# A nanobody against a bacterial HNH domain-containing protein

Target, an HNH domain-containing protein: MSKKKALRAAFREAVFSRAKHRCECCGVAGFDRQAGSGNGVPLDAHHIEDRHTFAHGGYVLENGIAVCDDCHLKAEAYHMNREPEPGFWPHELYAKIGSSHADALAADAEHAERPSTN

Starting nanobody: QVQLQESGGGLVQAGGSLRLSCAASGRTEIIAIMGWFRQAPGKEREFVAAIRLSLGSTKYVDSVKGRFTISRDNSKNTVYLEMNSLKPEDTAVYYCGASYQLILEGLKESDFAYWGQGTQVTVSS

Predicted structure:
């Protein structure tokens, strides 16, 4: 398994565990879409700010939010056209998980300074 | 998977000091908060202190403020609890925990996904 694939898997697992397998926007119960099946609706681990804006890849909990399909579409509008509906701006999504863009940048930088993953 | 290993517990006289350590191993890049809880016999496990690993911000239960200091050394994946001015009521098993949560306020036992085995701290009068 490549290092990037392993990081993405760990990131998804951590986001869904923090979220207790619920959409962090609307609260609907779900399961990791990449698990194939489960109770409730499929969930994705959405990157609040684009990963390419992070110097070290951006696979940090501080930039990840669990979302159902409906909320995922609303959050994606920021990435597609920079005009999401109210409640789905990055600063609003960060607030839902107790984070900020500054926190996410700091976490990305700090992870680059840690020992290699085991 | 994250594994946590506590060390540094022991017997100490009232007014003394101890330093607890918690070394994390495994997929440590996915945890955001590490902290300490303690449990005296017949009591619920209670929050003592926690630290956000990336930012270094901290939270303490009121009864230990000014006496205990939590710190981290991310290059060693280790968190420390410096306990000074120890009192007999600090006697407990101290548990290290790790959490995916990002918010320090209102942390409960159920917010921690990983736990160490515990280390005994005994403060004699």
């Amino acid at each position: 398994m490549s290092k990037k694939k392993a990081l993405r898997a760990a990131f998804r697992e951590a986001v869904f565990s923090r979220a207790k397998h619920r959409c962090e926007c609307c609260g609907v119960a779900g399961f990791d879409r990449q698990a194939g099946s489960g109770n409730g609706v499929p969930l994705d681990a959405h990157h609040i700010e684009d990963r390419h804006t992070f110097a070290h890849g951006g696979y940090v909990l501080e930039n990840g939010i669990a979302v159902c399909d409906d909320c995922h579409l609303k959050a994606e509008a920021y990435h597609m056209n920079r005009e999401p509906e109210p409640g789905f701006w990055p600063h609003e999504l960060y607030a839902k998980i107790g984070s900020s863009h500054a926190d996410a940048l700091a976490a990305d930088a700090e992870h680059a300074e840690r020992p290699s993953t085991n | 998977q994250v594994q946590l290993q506590e060390s540094g517990g022991g017997l100490v006289q009232a007014g003394g000091s101890l330093r607890l350590s918690c070394a994390a191993s495994g997929r440590t890049e996915i945890i955001a908060i590490m902290g300490w809880f303690r449990q005296a016999p017949g009591k619920e496990r209670e929050f003592v202190a926690a630290i956000r690993l990336s930012l270094g911000s901290t939270k303490y239960v009121d009864s230990v403020k000014g006496r205990f200091t939590i710190s981290r050394d991310n290059s060693k994946n280790t968190v420390y609890l410096e306990m000074n001015s120890l009192k007999p009521e600090d006697t407990a098993v101290y548990y290290c925990g790790a959490s995916y949560q990002l918010i320090l306020e209102g942390l409960k036992e159920s917010d921690f996904a990983y736990w160490g085995q515990g280390t005994q701290v005994t403060v004699s009068s």

The site spans target helices around Ala10, Ile97 and Glu110, together with loop residues including Leu61, Glu62 and Arg114. All three complementarity-determining regions (CDRs) of the binder reach it. Both chains are numbered sequentially, without an antibody numbering scheme.

All structures and outcomes here are computed, and none has been confirmed by experiment. Each round modifies the best design so far, called the reference, and is compared with it.

## The CDR loops and the edges of the site

Round 1 makes R27Y in CDR1, and the modelled interface is essentially unchanged. Arg27 packs against target Ala10 and forms a salt bridge with Glu13, whereas tyrosine rests against target Asn118. The salt bridge appears dispensable, although a new hydrogen bond from binder Ser54 to target Glu62 may compensate. The starting design remains the reference.

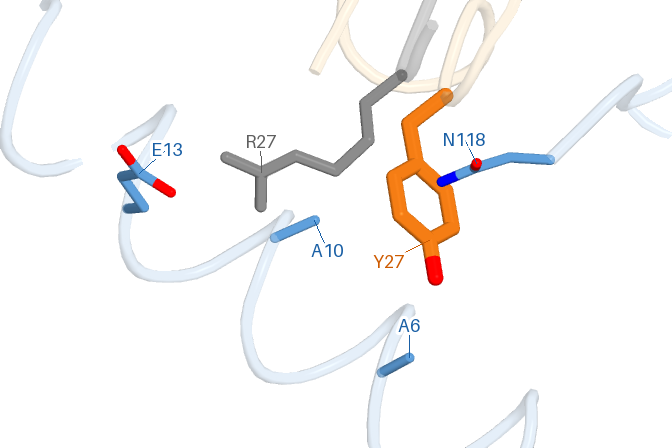
R27Y near target Ala10, Glu13 and Asn118, with the old side chain gray, the new one orange and target residues blue. Each close-up shows one of several predicted models, with close polar atoms joined by dashes; a bond that most other predictions lack is treated as absent in the text.

In round 2, L102Y in CDR3 makes the modelled interface deteriorate sharply. Leu102 lies against target Leu61, Glu62 and Ile97, but the tyrosine variant cannot be placed with confidence. The larger, rigid ring probably does not fit this partly hydrophobic patch, and leucine stays.

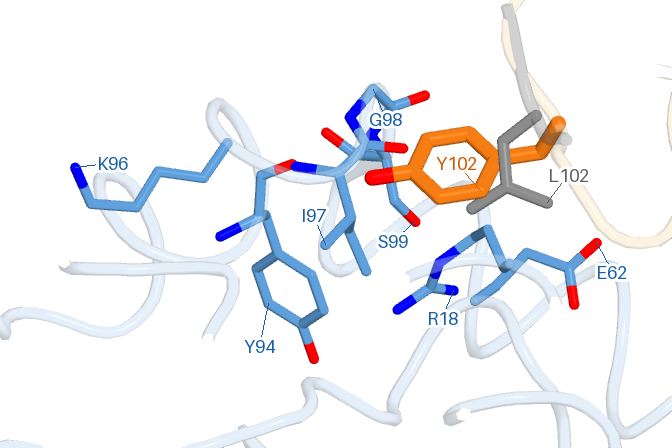
L102Y, laid onto the reference pose, near target Glu62, Ile97 and Gly98.

Round 3 tries E29L in CDR1, and the modelled interface holds level. Leucine keeps the backbone hydrogen bond to target His111 and trades packing against Thr117 for His111 and Arg114. Such a bond needs no particular side chain, which may explain the tolerance. The reference stands.

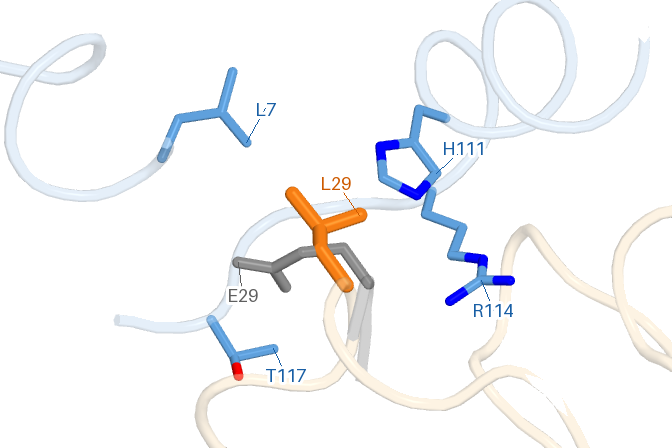
E29L beside target His111, Arg114 and Thr117.

Round 4 combines G26R+L53I, in CDR1 and CDR2, with no appreciable change in the modelled interface. Gly26 only grazes target Asn118, and Leu53 grazes target Glu110 and Arg114; neither replacement makes a lasting contact. Binder Arg27 and Arg52 lose their salt bridges at no evident net cost. The pair is not kept.

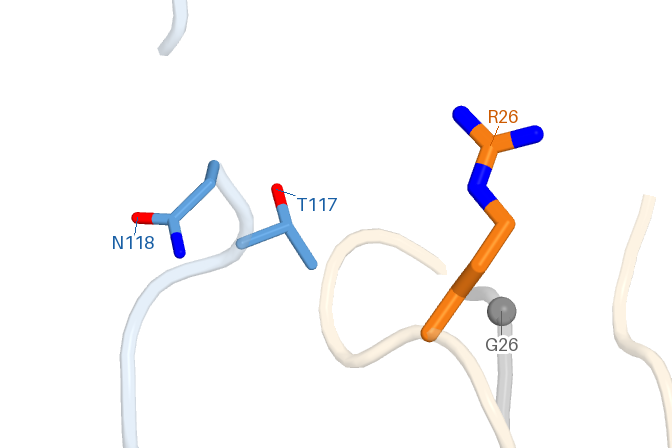
G26R near target Thr117 and Asn118.

With D111E in CDR3, round 5 leaves the modelled interface much as it was. Asp111 hardly reaches target Lys20, while the longer glutamate forms a salt bridge with it. Lost contacts from binder Glu29 to target His111 and from binder Tyr100 to target Leu61 may cancel the gain. Aspartate stays.

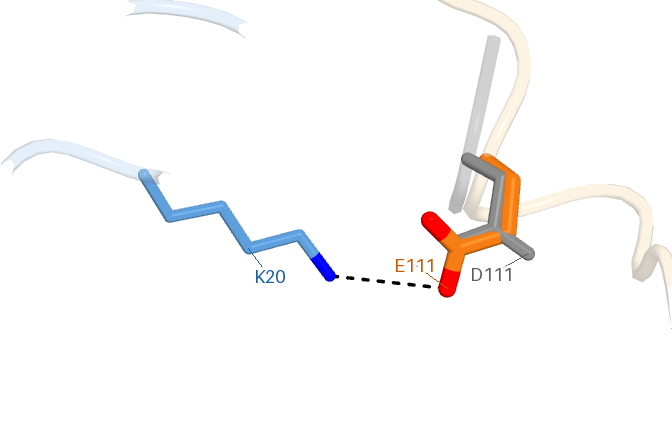
D111E opposite target Lys20.

## The helix faces under CDR1 and CDR3

Round 6 pairs I30M+L102Y, and the modelled interface deteriorates severely. With no reliable pose, nothing can be said about what replaces the packing of Ile30 on target Ala10 and Ala14, or that of Leu102. Since L102Y alone has a similar effect, methionine at this CDR1 position cannot be judged. Both are discarded.

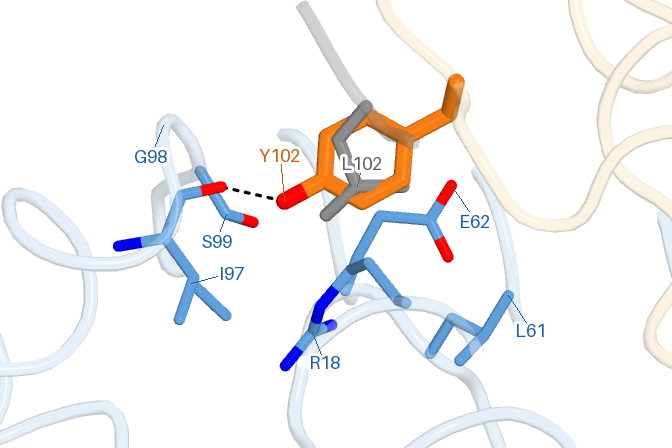
L102Y near target Leu61, Glu62 and Ile97.

Round 7 makes I30L, and the modelled interface improves. Leucine retains the contacts with target Ala10 and Ala14 and adds Phe11. It branches one carbon farther from the backbone than isoleucine, which plausibly lets it reach deeper into this nonpolar surface. The gain comes despite the loss of the salt bridge from binder Arg27 to target Glu13. This variant becomes the reference.

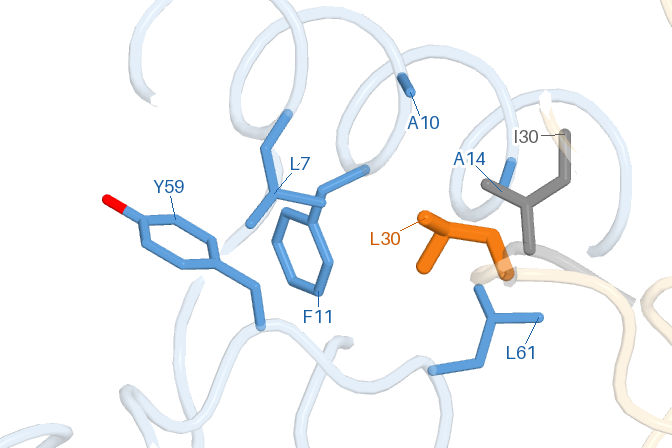
I30L against target Ala10, Phe11 and Ala14.

After I103R in CDR3, in round 8, the modelled interface improves. Isoleucine merely packs against target Gly98; arginine does so too and also hydrogen-bonds to the backbone of Ala95. Carbonyl oxygens near the end of a helix often lack partners, so a long, positively charged donor probably suits this spot. Arg103 joins Leu30 in the reference.

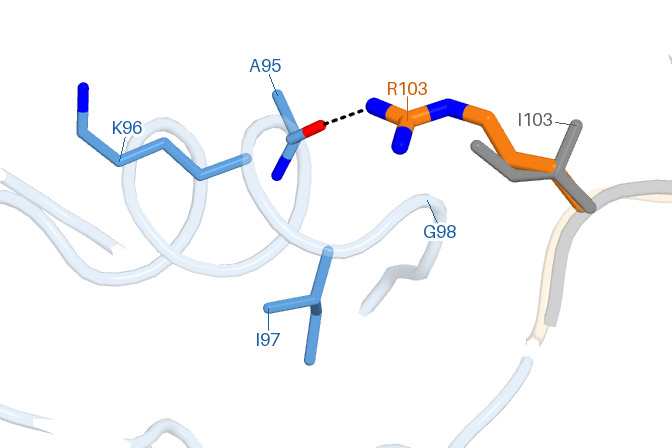
I103R beside target Ala95, Lys96 and Gly98.

Round 9 introduces S54G+Y100S, in CDR2 and CDR3, and the modelled interface deteriorates. Ser54 hydrogen-bonds to target Glu62 and packs against Ala107 and Glu110, whereas glycine only skims the surface. Tyr100 covers target Ala14, Ser17, Arg18 and Leu61, of which serine retains just Arg18. Binder Leu30 also slips off target Ala10 and Phe11. Either truncation could be responsible, and neither is kept.

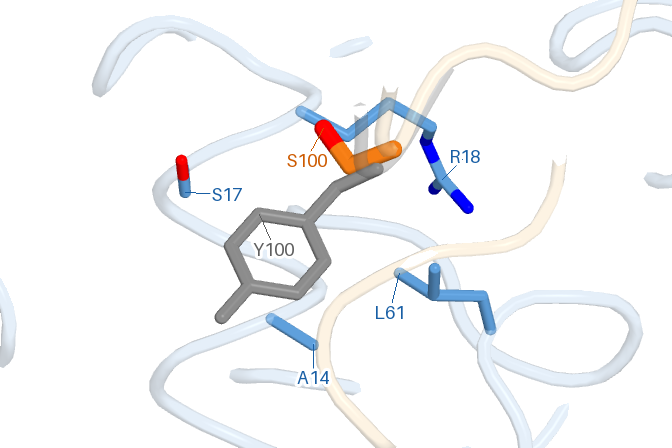
Y100S near target Ala14, Ser17, Arg18 and Leu61.

## Around target Arg114 and Asp103

In round 10, the modelled interface improves with T28D+E29L in CDR1. Thr28 makes a backbone hydrogen bond to target Arg114, while Asp28 instead packs against target Leu7 and Ala10. Leu29 takes over the bond to Arg114, where Glu29 has only faint contacts in the reference. Binder Ser54 also gains a hydrogen bond to target Glu110. The loop seems to reseat itself. E29L alone is neutral on the starting design, but T28D is not tested alone, so the credit belongs to the pair, which enters the reference.

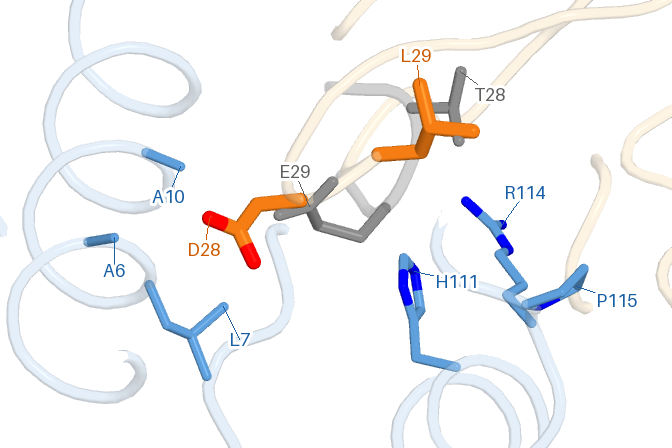
T28D+E29L near target Leu7, Ala10, His111 and Arg114.

Round 11 places L53Y in CDR2, and the modelled interface deteriorates. Leu53 now packs against target Arg114; tyrosine keeps that contact and adds Glu110, while binder Arg52 gains a salt bridge to target Asp103. These contacts do not explain the decline. Leucine is retained.

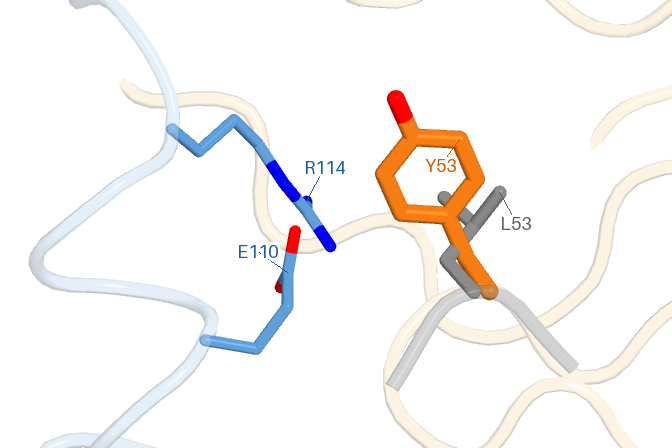
L53Y beside target Glu110 and Arg114.

The substitutions L55R+L102E, in CDR2 and CDR3, make the modelled interface deteriorate steeply in round 12. Leu55 packs against target Asp103 in the reference, but the variant has no dependable pose. Glu102 would bring a negative charge next to target Glu62 and the nonpolar Leu61 and Ile97. That is a plausible cause, though not an isolated one. Both are dropped.

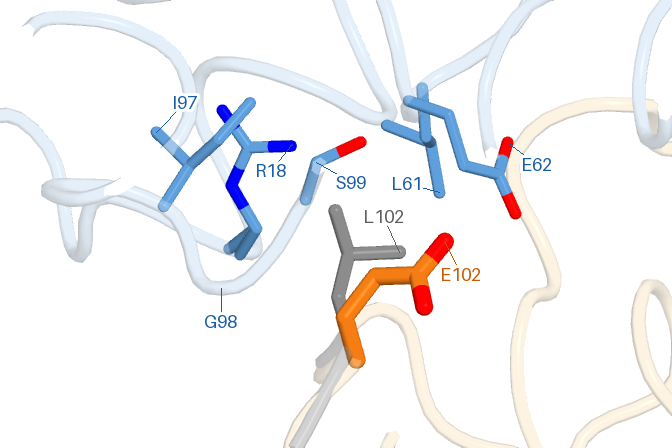
L102E, laid onto the reference pose, near target Leu61, Glu62 and Ile97.

Round 13 tests L29S, and the modelled interface deteriorates. The backbone hydrogen bond from Leu29 to target Arg114 gives way to a glancing contact. Binder Ile31 loses its own backbone bond to Arg114, and binder Asp28 leaves target Ala10. The side chain at 29 therefore seems to help position the loop, and leucine stays.

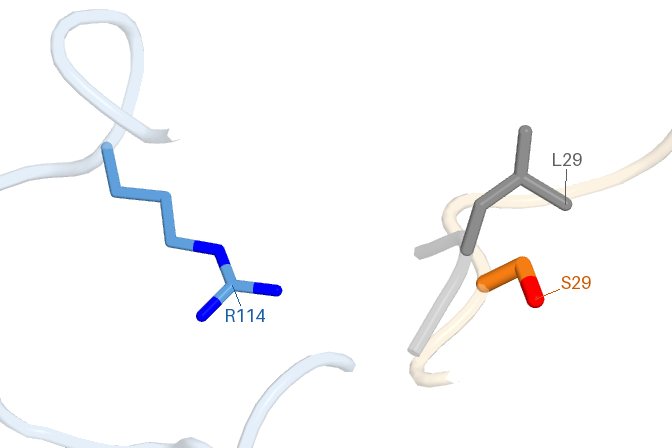
L29S beside target Arg114.

With L53K in round 14, the modelled interface deteriorates. Lysine gives up leucine's packing against target Arg114, and binder Leu29 and Ile31 both lose their bonds to that residue. Charge repulsion may contribute. Taken with the tyrosine result and the tolerated isoleucine in round 4, this suggests a preference for a medium-sized aliphatic side chain. The reference is unchanged.

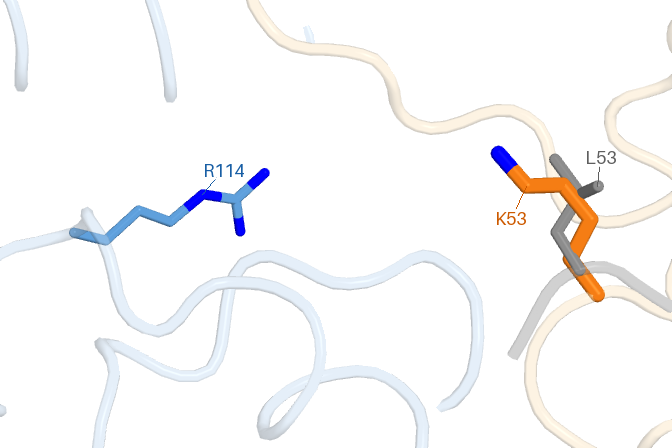
L53K near target Arg114.

Round 15 makes L55K, and the modelled interface neither gains nor loses. Lysine preserves leucine's packing against target Asp103 and adds a salt bridge, as does binder Arg52. Surface ion pairs may barely repay the cost of shedding water. Leu55 stays, but this tolerance of positive charge points suspicion toward L102E in round 12.

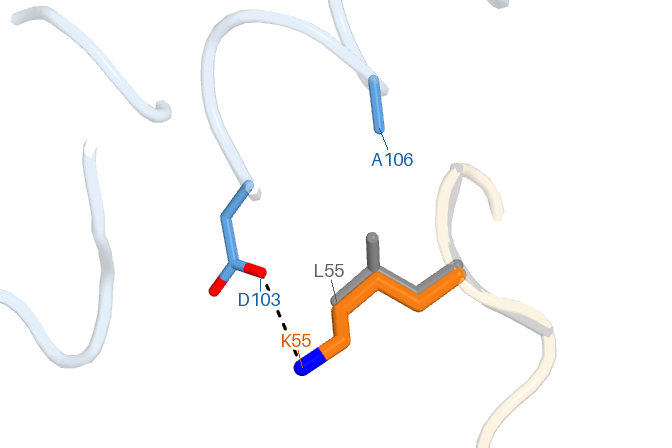
L55K near target Asp103 and Ala106.

## CDR1 and the surface around target Phe11

Round 16 introduces L29H, and the modelled interface deteriorates. Histidine packs against target Leu7 and His111, but the backbone bonds from binder positions 29 and 31 to target Arg114 disappear. Serine has much the same effect, so bulk alone seems insufficient to hold the loop in place. Leucine remains.

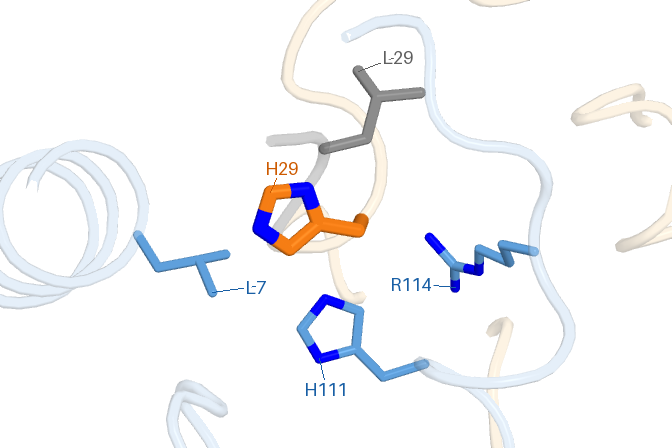
L29H among target Leu7, His111 and Arg114.

For L30D, in round 17, the modelled interface deteriorates drastically. Aspartate only brushes target Ala10, Phe11 and Ala14, where leucine packs. Hydrogen bonds from binder Ile31, Ser54 and Arg103 are also lost. A carboxylate is costly to bury against nonpolar groups, and the disturbance appears to spread to all three CDRs. The variant is discarded.

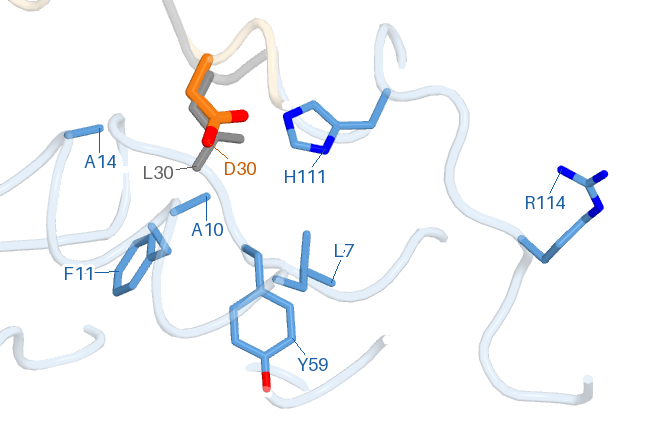
L30D facing target Ala10, Phe11 and Ala14.

Round 18 combines L30T+R103V, and the modelled interface deteriorates. Of leucine's partners, the smaller threonine keeps only target Ala10. Valine cannot supply the hydrogen bonds that Arg103 makes in the reference to the backbone of target Ala95 and Lys96, and it scarcely reaches Gly98. Either loss could matter, and neither substitution is kept.

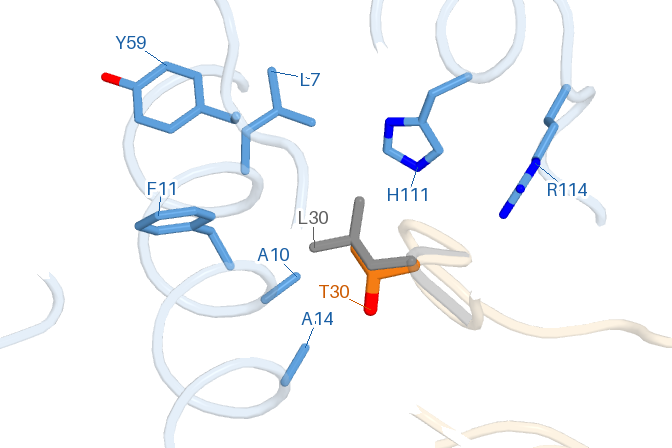
L30T near target Ala10, Phe11 and Ala14.

## The complete interface

The best design is the reference from round 10, carrying T28D+E29L+I30L+I103R. Its modelled interface is confidently predicted and greatly improved over the start.

Final sequence: QVQLQESGGGLVQAGGSLRLSCAASGRDLLIAIMGWFRQAPGKEREFVAAIRLSLGSTKYVDSVKGRFTISRDNSKNTVYLEMNSLKPEDTAVYYCGASYQLRLEGLKESDFAYWGQGTQVTVSS

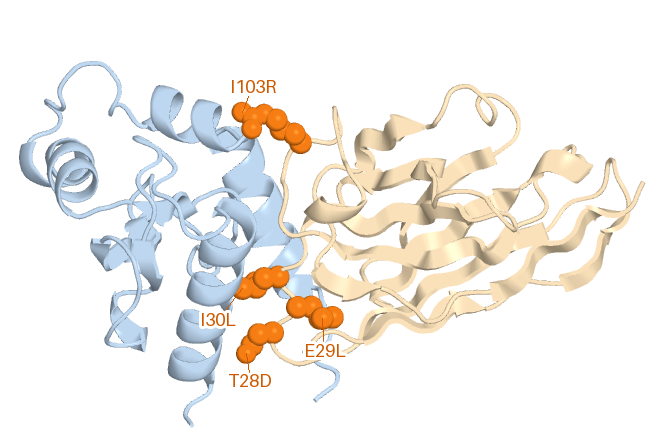
The final complex, with the target pale blue, the binder pale orange and side chains that differ from the start as orange spheres.

The predictions favor two leucine anchors on the binder: Leu30 against target Ala10, Phe11 and Ala14, and Leu102 against target Leu61, Glu62 and Ile97. They also favor a long hydrogen-bond donor, arginine, at binder position 103, facing the backbone of target Ala95 and Lys96.

Around target Arg114, the preferred arrangement is binder Asp28 with Leu29, backbone hydrogen bonds from positions 29 and 31, and an aliphatic residue at 53. Binder Tyr100 and Ser54 are best retained, although their contributions are not separated.

The predictions argue against aspartate at binder position 30, tyrosine and probably glutamate at 102, serine or histidine at 29, and tyrosine or lysine at 53. Extra surface salt bridges from positions 55 and 111 bring no computed advantage. This target appears to reward well-fitted nonpolar packing and hydrogen bonds involving the backbone more than added charge pairs.